The target is a transporting ATPase from Spongiibacteraceae.

Target sequence: MTERAIHAAAVAPAVAPAAALAADQRIAEVFARCFARGENCLLCGGADEPLYQPASGEQANTIFYRDDFARSALHEVAHWCIAGEQRRKLLDYGYWYEPDGRSAEQQQQFELVERKPQALEWFFCLASGLPFALSIDNLDAAPGDNFSFALAVWQQARRYLREGLPGRATSFQQALAIEFGGVGAPSERDLPLAALWR

Starting minibinder: MVEVNEKGDREIPRPFDEEESGVTESMFKELVEVGSKYFSKIAKKKGALLEAVVLNDDEDEDERDIVVGFRLTFPDGTKEYIVFYLYIKR

This is the structural model for those sequences.
Amino acid sequence: MTERAIHAAAVAPAVAPAAALAADQRIAEVFARCFARGENCLLCGGADEPLYQPASGEQANTIFYRDDFARSALHEVAHWCIAGEQRRKLLDYGYWYEPDGRSAEQQQQFELVERKPQALEWFFCLASGLPFALSIDNLDAAPGDNFSFALAVWQQARRYLREGLPGRATSFQQALAIEFGGVGAPSERDLPLAALWR
Amino acid sequence: MVEVNEKGDREIPRPFDEEESGVTESMFKELVEVGSKYFSKIAKKKGALLEAVVLNDDEDEDERDIVVGFRLTFPDGTKEYIVFYLYIKR
Repeated sequence: MTERAIHAAAVAPAVAPAAALAADQRIAEVFARCFARGENCLLCGGADEPLYQPASGEQANTIFYRDDFARSALHEVAHWCIAGEQRRKLLDYGYWYEPDGRSAEQQQQFELVERKPQALEWFFCLASGLPFALSIDNLDAAPGDNFSFALAVWQQARRYLREGLPGRATSFQQALAIEFGGVGAPSERDLPLAALWR
Repeated sequence: MVEVNEKGDREIPRPFDEEESGVTESMFKELVEVGSKYFSKIAKKKGALLEAVVLNDDEDEDERDIVVGFRLTFPDGTKEYIVFYLYIKR
């Protein structure tokens, strides 16, 4: 746990009450500033498992992230930024992959689905000043499979660096950098392969 | 799981992106450096010799398709491969 910003905010005058919020709550507020009006979408914590709930009646589209975990919030927003218009109209309970292990074919599908969102999450972590780590979620994974996935995410991140992020992801990343003071304009040096493989 | 093909080679191709372009020469070098460190530990644990290998290198003026990997050679002479498909656009 880093105590730098939170400790300073705890001593600061009343003009800095936002600095007293937990990181996940600050992320949710950034999300609302970006997307509450234009996308009718909110980001909420406290769930046992991630869930995307489409708008219904008075309820906005809502991304639920696990507990109060800042990384879970960023991870779910990354998926939301990749999701197409049709998918955002559907109730979604998270992963469709088998949690008790994957065949080689299932591992390839996991990598195809996850490489873009986790590359986006890496950019969001840099903007937020949070450490990034891959979310592999495969207890049976062979070491070579984990390295292959790291390569896929790394390559995708470098492609995003060269070609740009999707539009919603660009908006969110820039807003995170303003809120947290992190890296909003990363370079190749911010995206080394070794950082994914320790 | 990785299975041995009919030629006795163990193939586990993990292409970065089948739609992919833009792997640079510096990224290729970084992959070899990081991968060599990682797979050396695995090879030592299995009592095998590790070598980085180029299995196919098909290049023209605008692009280069490379199949690279790491070969483990065991004391009984059997070989296992961990391979990657790289596409480099110039």

All structures and changes in binding described here are computed predictions, not measurements.

Problem: Binder R14, in strand 2, has no steady target contact, while I42, in helix 1, rests against target P143. What do R14Y and I42Y do?

Solution: Predicted affinity increases, and both edits are kept. The pose shifts, but Y42 still meets target P143 and Y14 has no steady partner, so the contacts leave the gain unexplained.

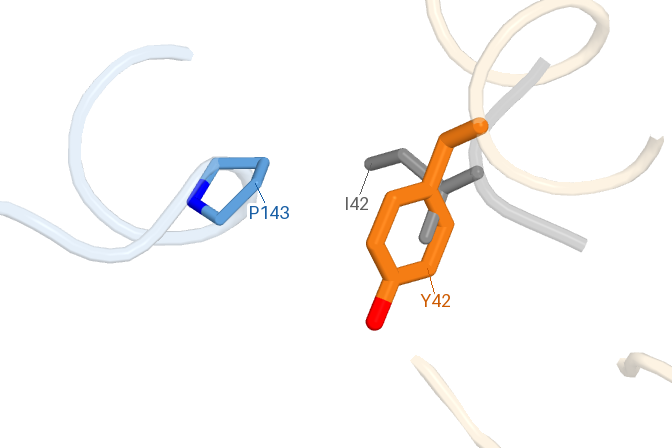
I42Y beside target P143, with the old side chain gray, the new one orange and target residues blue. Only one of the repeated predictions is pictured each time, with dashes for its possible hydrogen bonds; a bond that most other predictions lack is treated as absent in the text.

Problem: In helix 1, binder G35 grazes target F147 and Y42 touches target P143. F74, in strand 4, has no steady contact. How does G35V with Y42L and F74K fare?

Solution: It scores far below the best design so far and cannot be placed reliably on the target. Valine may crowd target F147, or lysine may disturb the binder's fold.

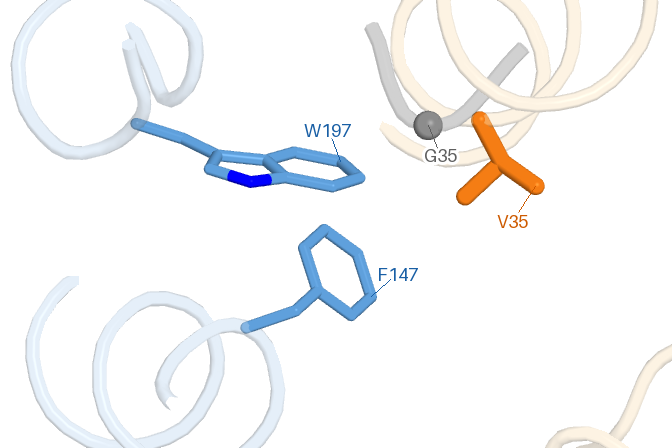
G35V with target F147 and W197.

Problem: Binder loop residue V23 brushes target Q155. E30, in helix 1, lies against target W154 and L193, forms a salt bridge with R158 and hydrogen-bonds to the L193 backbone. What follows from V23S and E30V?

Solution: Predicted affinity decreases sharply, leaving no reliable pose. Valine cannot make either of glutamate's polar interactions, a likely cost, though V23S may contribute.

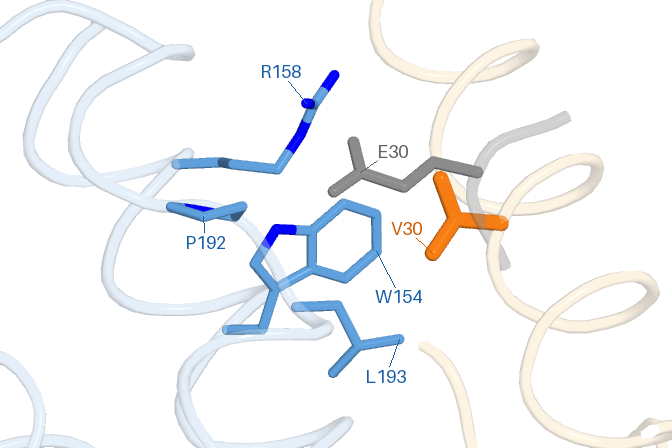
E30V with target W154, R158, P192 and L193.

Problem: Binder V34, in helix 1, sits against target L193, A194 and W197. What does V34A do?

Solution: It is predicted to stabilize the complex and is carried forward. A34 still touches target L193 and W197, and binder R90 gains a salt bridge with target E163. The smaller side chain may let the helix settle more comfortably.

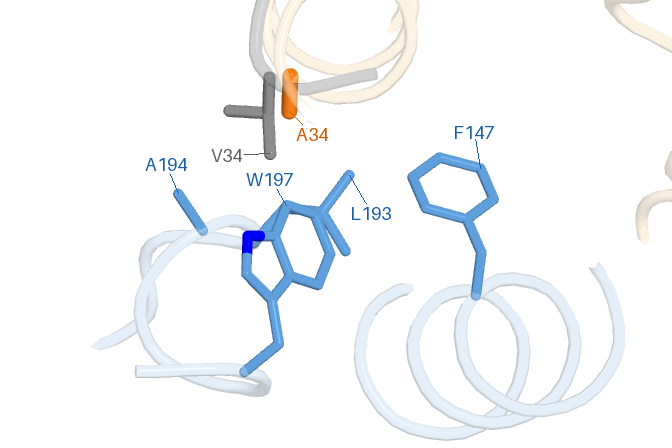
V34A with target F147, L193, A194 and W197.

Problem: Along helix 1, binder L31 contacts target L151, Y38 contacts target F147 and W197, and F39 contacts target G144 and F147. What happens with L31V, Y38F and F39W?

Solution: The variant is predicted to diminish binding greatly. All three positions keep their partners, with V31 adding target W154 and W39 adding target P143. However, binder F84 leaves target S148, and binder R90 loses both its salt bridge and an unfavorable approach to target R159. The reshaped surface may fit less well despite its new contacts.

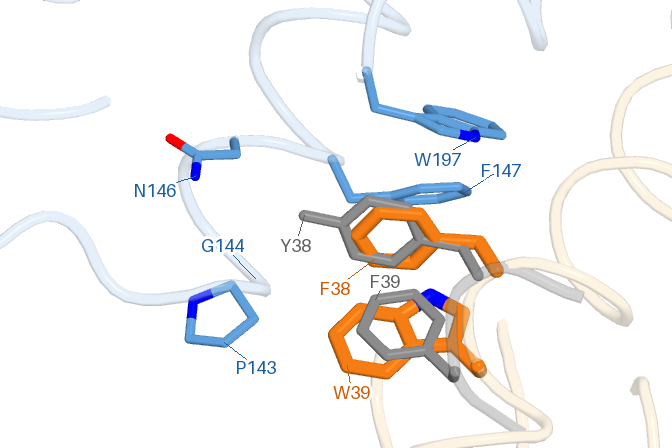
Y38F and F39W with target P143, G144, N146, F147 and W197.

Problem: In helix 1, binder M27 lies along target W154 and R158, and A34 meets target L193 and W197. How do M27L and A34G compare?

Solution: They score far below the best design so far, with no dependable pose. Glycine removes a contacting methyl group and tends to loosen helices, while branched leucine may fit less well than methionine. Either could be responsible.

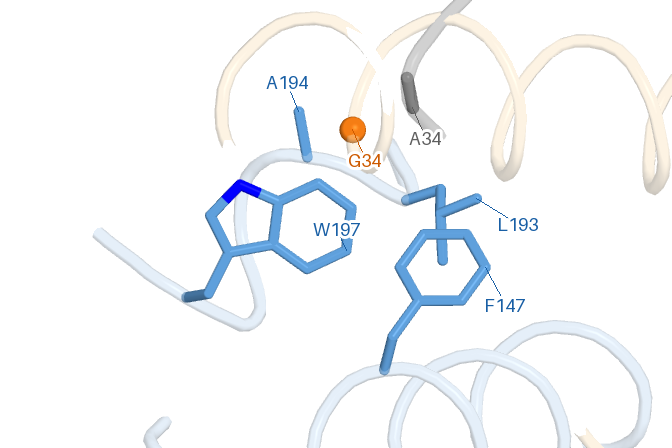
A34G, laid onto the earlier design's pose, with target F147, L193, A194 and W197.

Problem: Binder P15 sits in a loop without a steady target contact. What does P15K do?

Solution: It is predicted to destabilize the complex considerably. K15 finds no partner, but the pose shifts. Binder F39 gains target P143, while binder G22 and Y87 lose backbone hydrogen bonds to target R162 and Q155, and binder L86 leaves target L151. The cost seems indirect and may depend on the surrounding sequence.

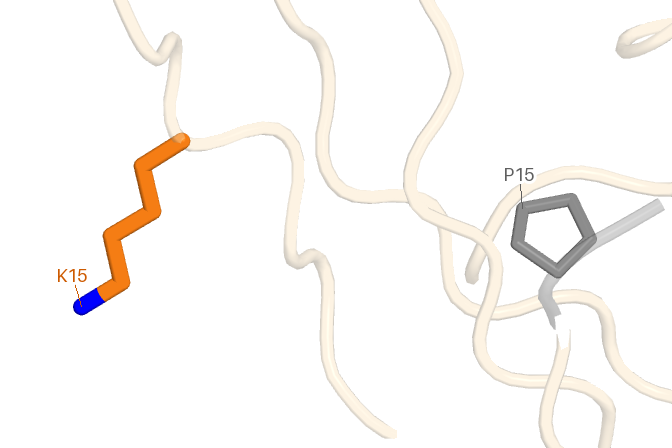
P15K, with the old binder laid onto the new pose and no target residue close enough to draw.

Problem: Binder loop residue G22 makes a backbone hydrogen bond to target R162. In helix 1, L31 touches target L151, while S36 and K37 have no steady partners. What comes of G22R, L31I, S36K and K37E?

Solution: The set is predicted to boost binding, and all four edits are kept. In a shifted pose, I31 reaches target F147, L151 and W154, and E37 forms a salt bridge with target R198. R22 only skims target Q155, and K36 stays free. Binder E20 gains a salt bridge with target R115 and a backbone hydrogen bond to Q155, though binder L86 and Y87 lose contacts. Broader nonpolar contact and complementary charges plausibly help, but no edit is isolated.

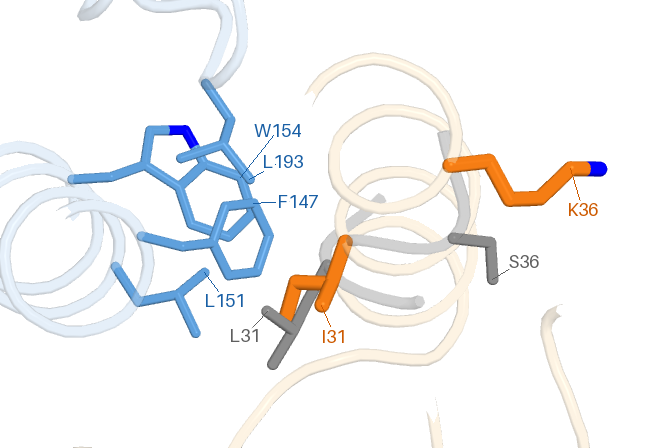
L31I and S36K with target F147, L151, W154 and L193.

Problem: Binder loop residue E19 grazes target R159. In helix 1, M27 contacts target W154 and R158, and A34 contacts target L193 and W197. What do E19S, M27E and A34F do?

Solution: Predicted affinity decreases steeply. S19 has no steady partner, E27 adds a salt bridge with target R158, and F34 adds target F147 and A150, while binder I31 loses F147. The bulky ring may wedge the helix out of place, or a charge may be unwelcome beside target W154.

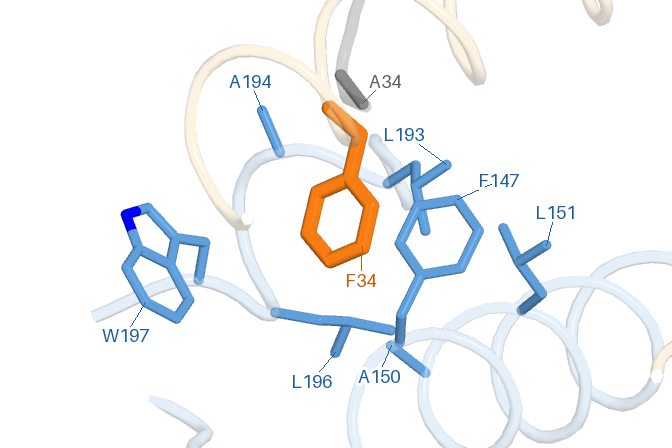
A34F with target F147, A150, L151, L193 and W197.

Problem: Among the binder's loop residues, D17 has no steady contact and R22 skims target Q155. In helix 1, F39 covers target P143, G144 and F147, and Y42 touches P143. How do D17Q, R22K, F39T and Y42M fare?

Solution: The variant scores far below the best design so far, and its placement is uncertain. Removing two aromatic rings from this nonpolar patch is a plausible cause.

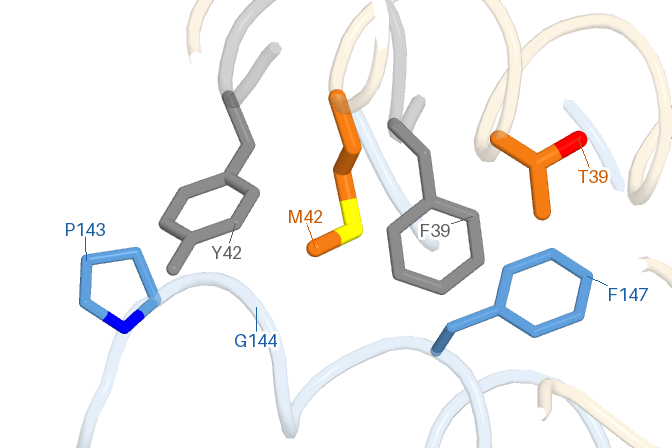
F39T and Y42M with target P143, G144 and F147.

Problem: In helix 1, binder I31 meets target F147, L151 and W154, and E37 pairs with target R198. Binder F39 and Y42 share target P143, with F39 also touching G144 and F147. What results from I31E, E37K, F39Y and Y42S?

Solution: A large predicted destabilization of the complex, with no trustworthy pose. Glutamate would put a charge among nonpolar side chains, and lysine would face the positive target R198, though the other edits may also matter.

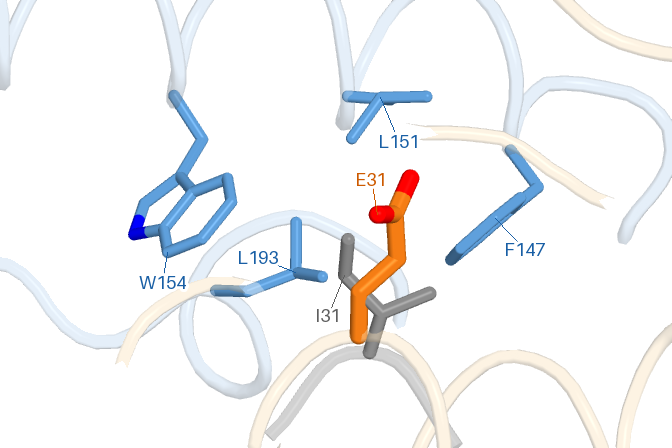
I31E with target F147, L151, W154 and L193.

Problem: Binder M27, in helix 1, rests against target W154 and R158. What does M27K do alone?

Solution: It is predicted to diminish binding markedly. K27 keeps both contacts but brings its positive charge near target R158 and R162, so repulsion is a likely cause. Binder E20 also loses its salt bridge with target R115, although binder D17 gains one with target R159.

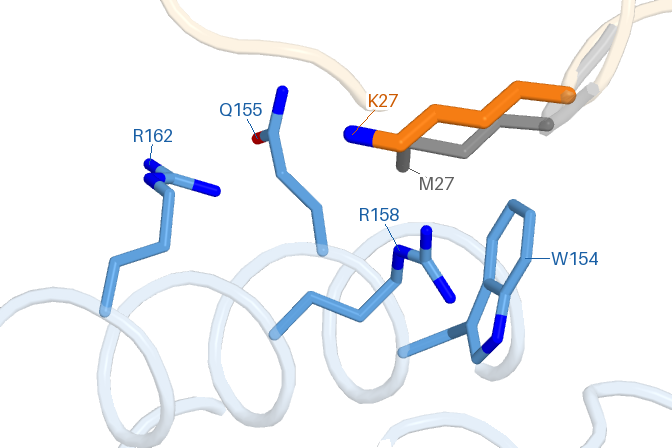
M27K with target W154, Q155, R158 and R162.

Problem: Neither binder E11, in strand 2, nor A52, in strand 3, has a steady target contact. What do E11L and A52P do?

Solution: Predicted affinity decreases. Neither new residue engages the target, though binder I12, P15 and F16 gain contacts with target G144, L151 and R115, respectively. These do not explain the loss; proline may strain the strand by removing a backbone hydrogen-bond donor.

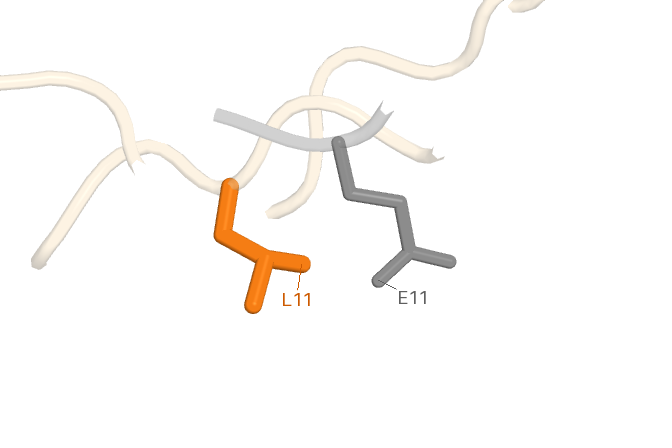
E11L, with the old binder laid onto the new pose and no target residue close enough to draw.

Problem: Binder P13, in strand 2, and I66, in strand 4, lack steady contacts, while loop residue P15 brushes target S148. What follows from P13N, P15K and I66V?

Solution: The variant scores above the best design so far and replaces it. None of the new residues has a steady partner, but binder I12 gains target P143, Y14 hydrogen-bonds to the target G144 backbone, and F16 meets target S148. Binder E20 loses its hydrogen bond to target Q155, and binder F39 leaves target P143. Replacing both prolines may let this segment lie along the target. P15K fared badly alone in an earlier design, so context seems to matter.

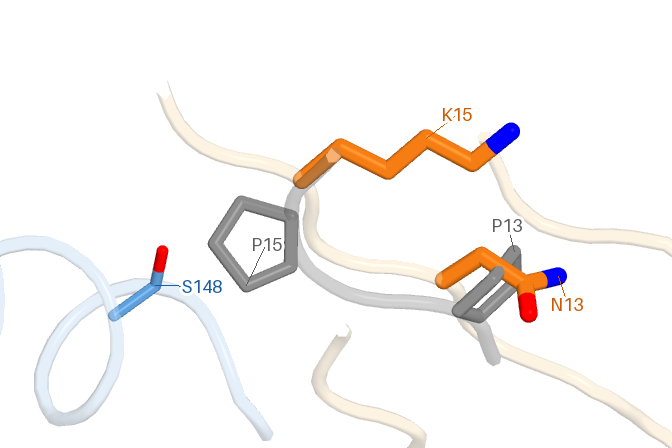
P13N and P15K with target S148.

Problem: In a binder loop, E20 touches target R159 and S21 grazes target R115 and Q155. In helix 1, I31 contacts target L151 and W154, and F39 contacts target G144 and F147. What do E20K, S21K, I31V and F39H do?

Solution: They are predicted to destabilize the complex substantially. Neither lysine finds a partner, V31 keeps its contacts, and H39 retains only target F147. Binder Y14 loses its hydrogen bonds to target G144 and D145. Lysines probably suit this arginine-rich surface poorly, and histidine offers less nonpolar area than phenylalanine.

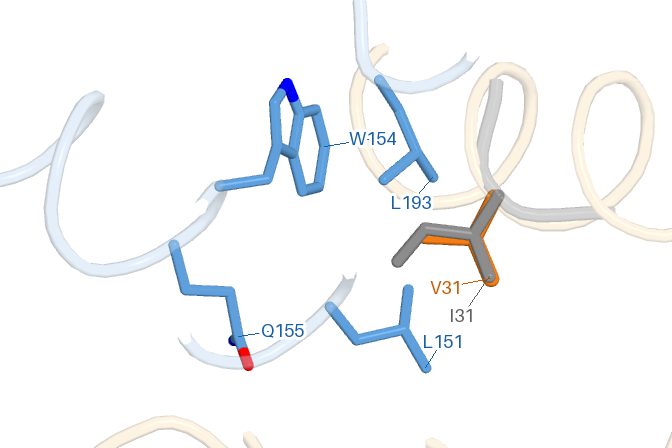
I31V with target L151, W154, Q155 and L193.

The best design overall carries P13N, R14Y, P15K, G22R, L31I, V34A, S36K, K37E, I42Y and I66V. It scores far above the start, and its interface is predicted with confidence.

Final sequence: MVEVNEKGDREINYKFDEEESRVTESMFKEIVEAGKEYFSKYAKKKGALLEAVVLNDDEDEDERDVVVGFRLTFPDGTKEYIVFYLYIKR

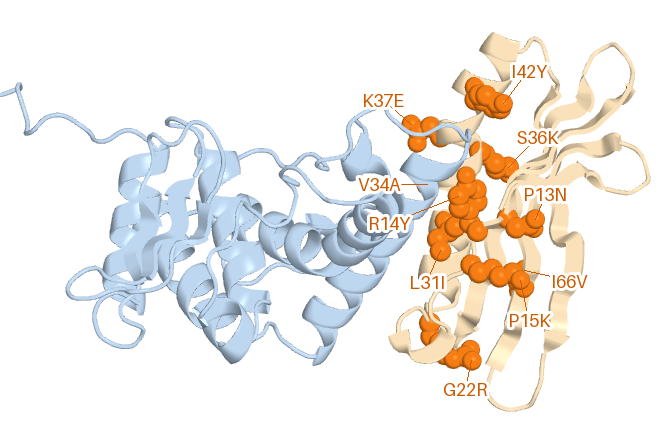
The final complex, with the target pale blue, the binder pale orange and side chains that differ from the start as orange spheres.

The predictions favor a largely nonpolar face on binder helix 1. It has methionine at 27 against target W154 and R158, isoleucine at 31 against target L151 and W154, and a small alanine at 34 against target L193 and W197. Aromatic Y38, F39 and Y42 on the binder cover target P143, G144, F147 and W197, supported by I82 and F84 in strand 5.

Acidic residues flank this face, with binder E30 hydrogen-bonding to the target L193 backbone and binder E37 pairing with target R198. Binder I12, Y14 and F16 extend the interface, with Y14 hydrogen-bonding to target G144 and D145.

The predictions most clearly disfavor lysine at binder position 27. With less certainty, because the edits came in groups, they also disfavor a charge at 31, glycine or a bulky ring at 34, valine at 30 or 35, replacing F39 or Y42, and lysines at 20, 21 or 37, near the target's arginines.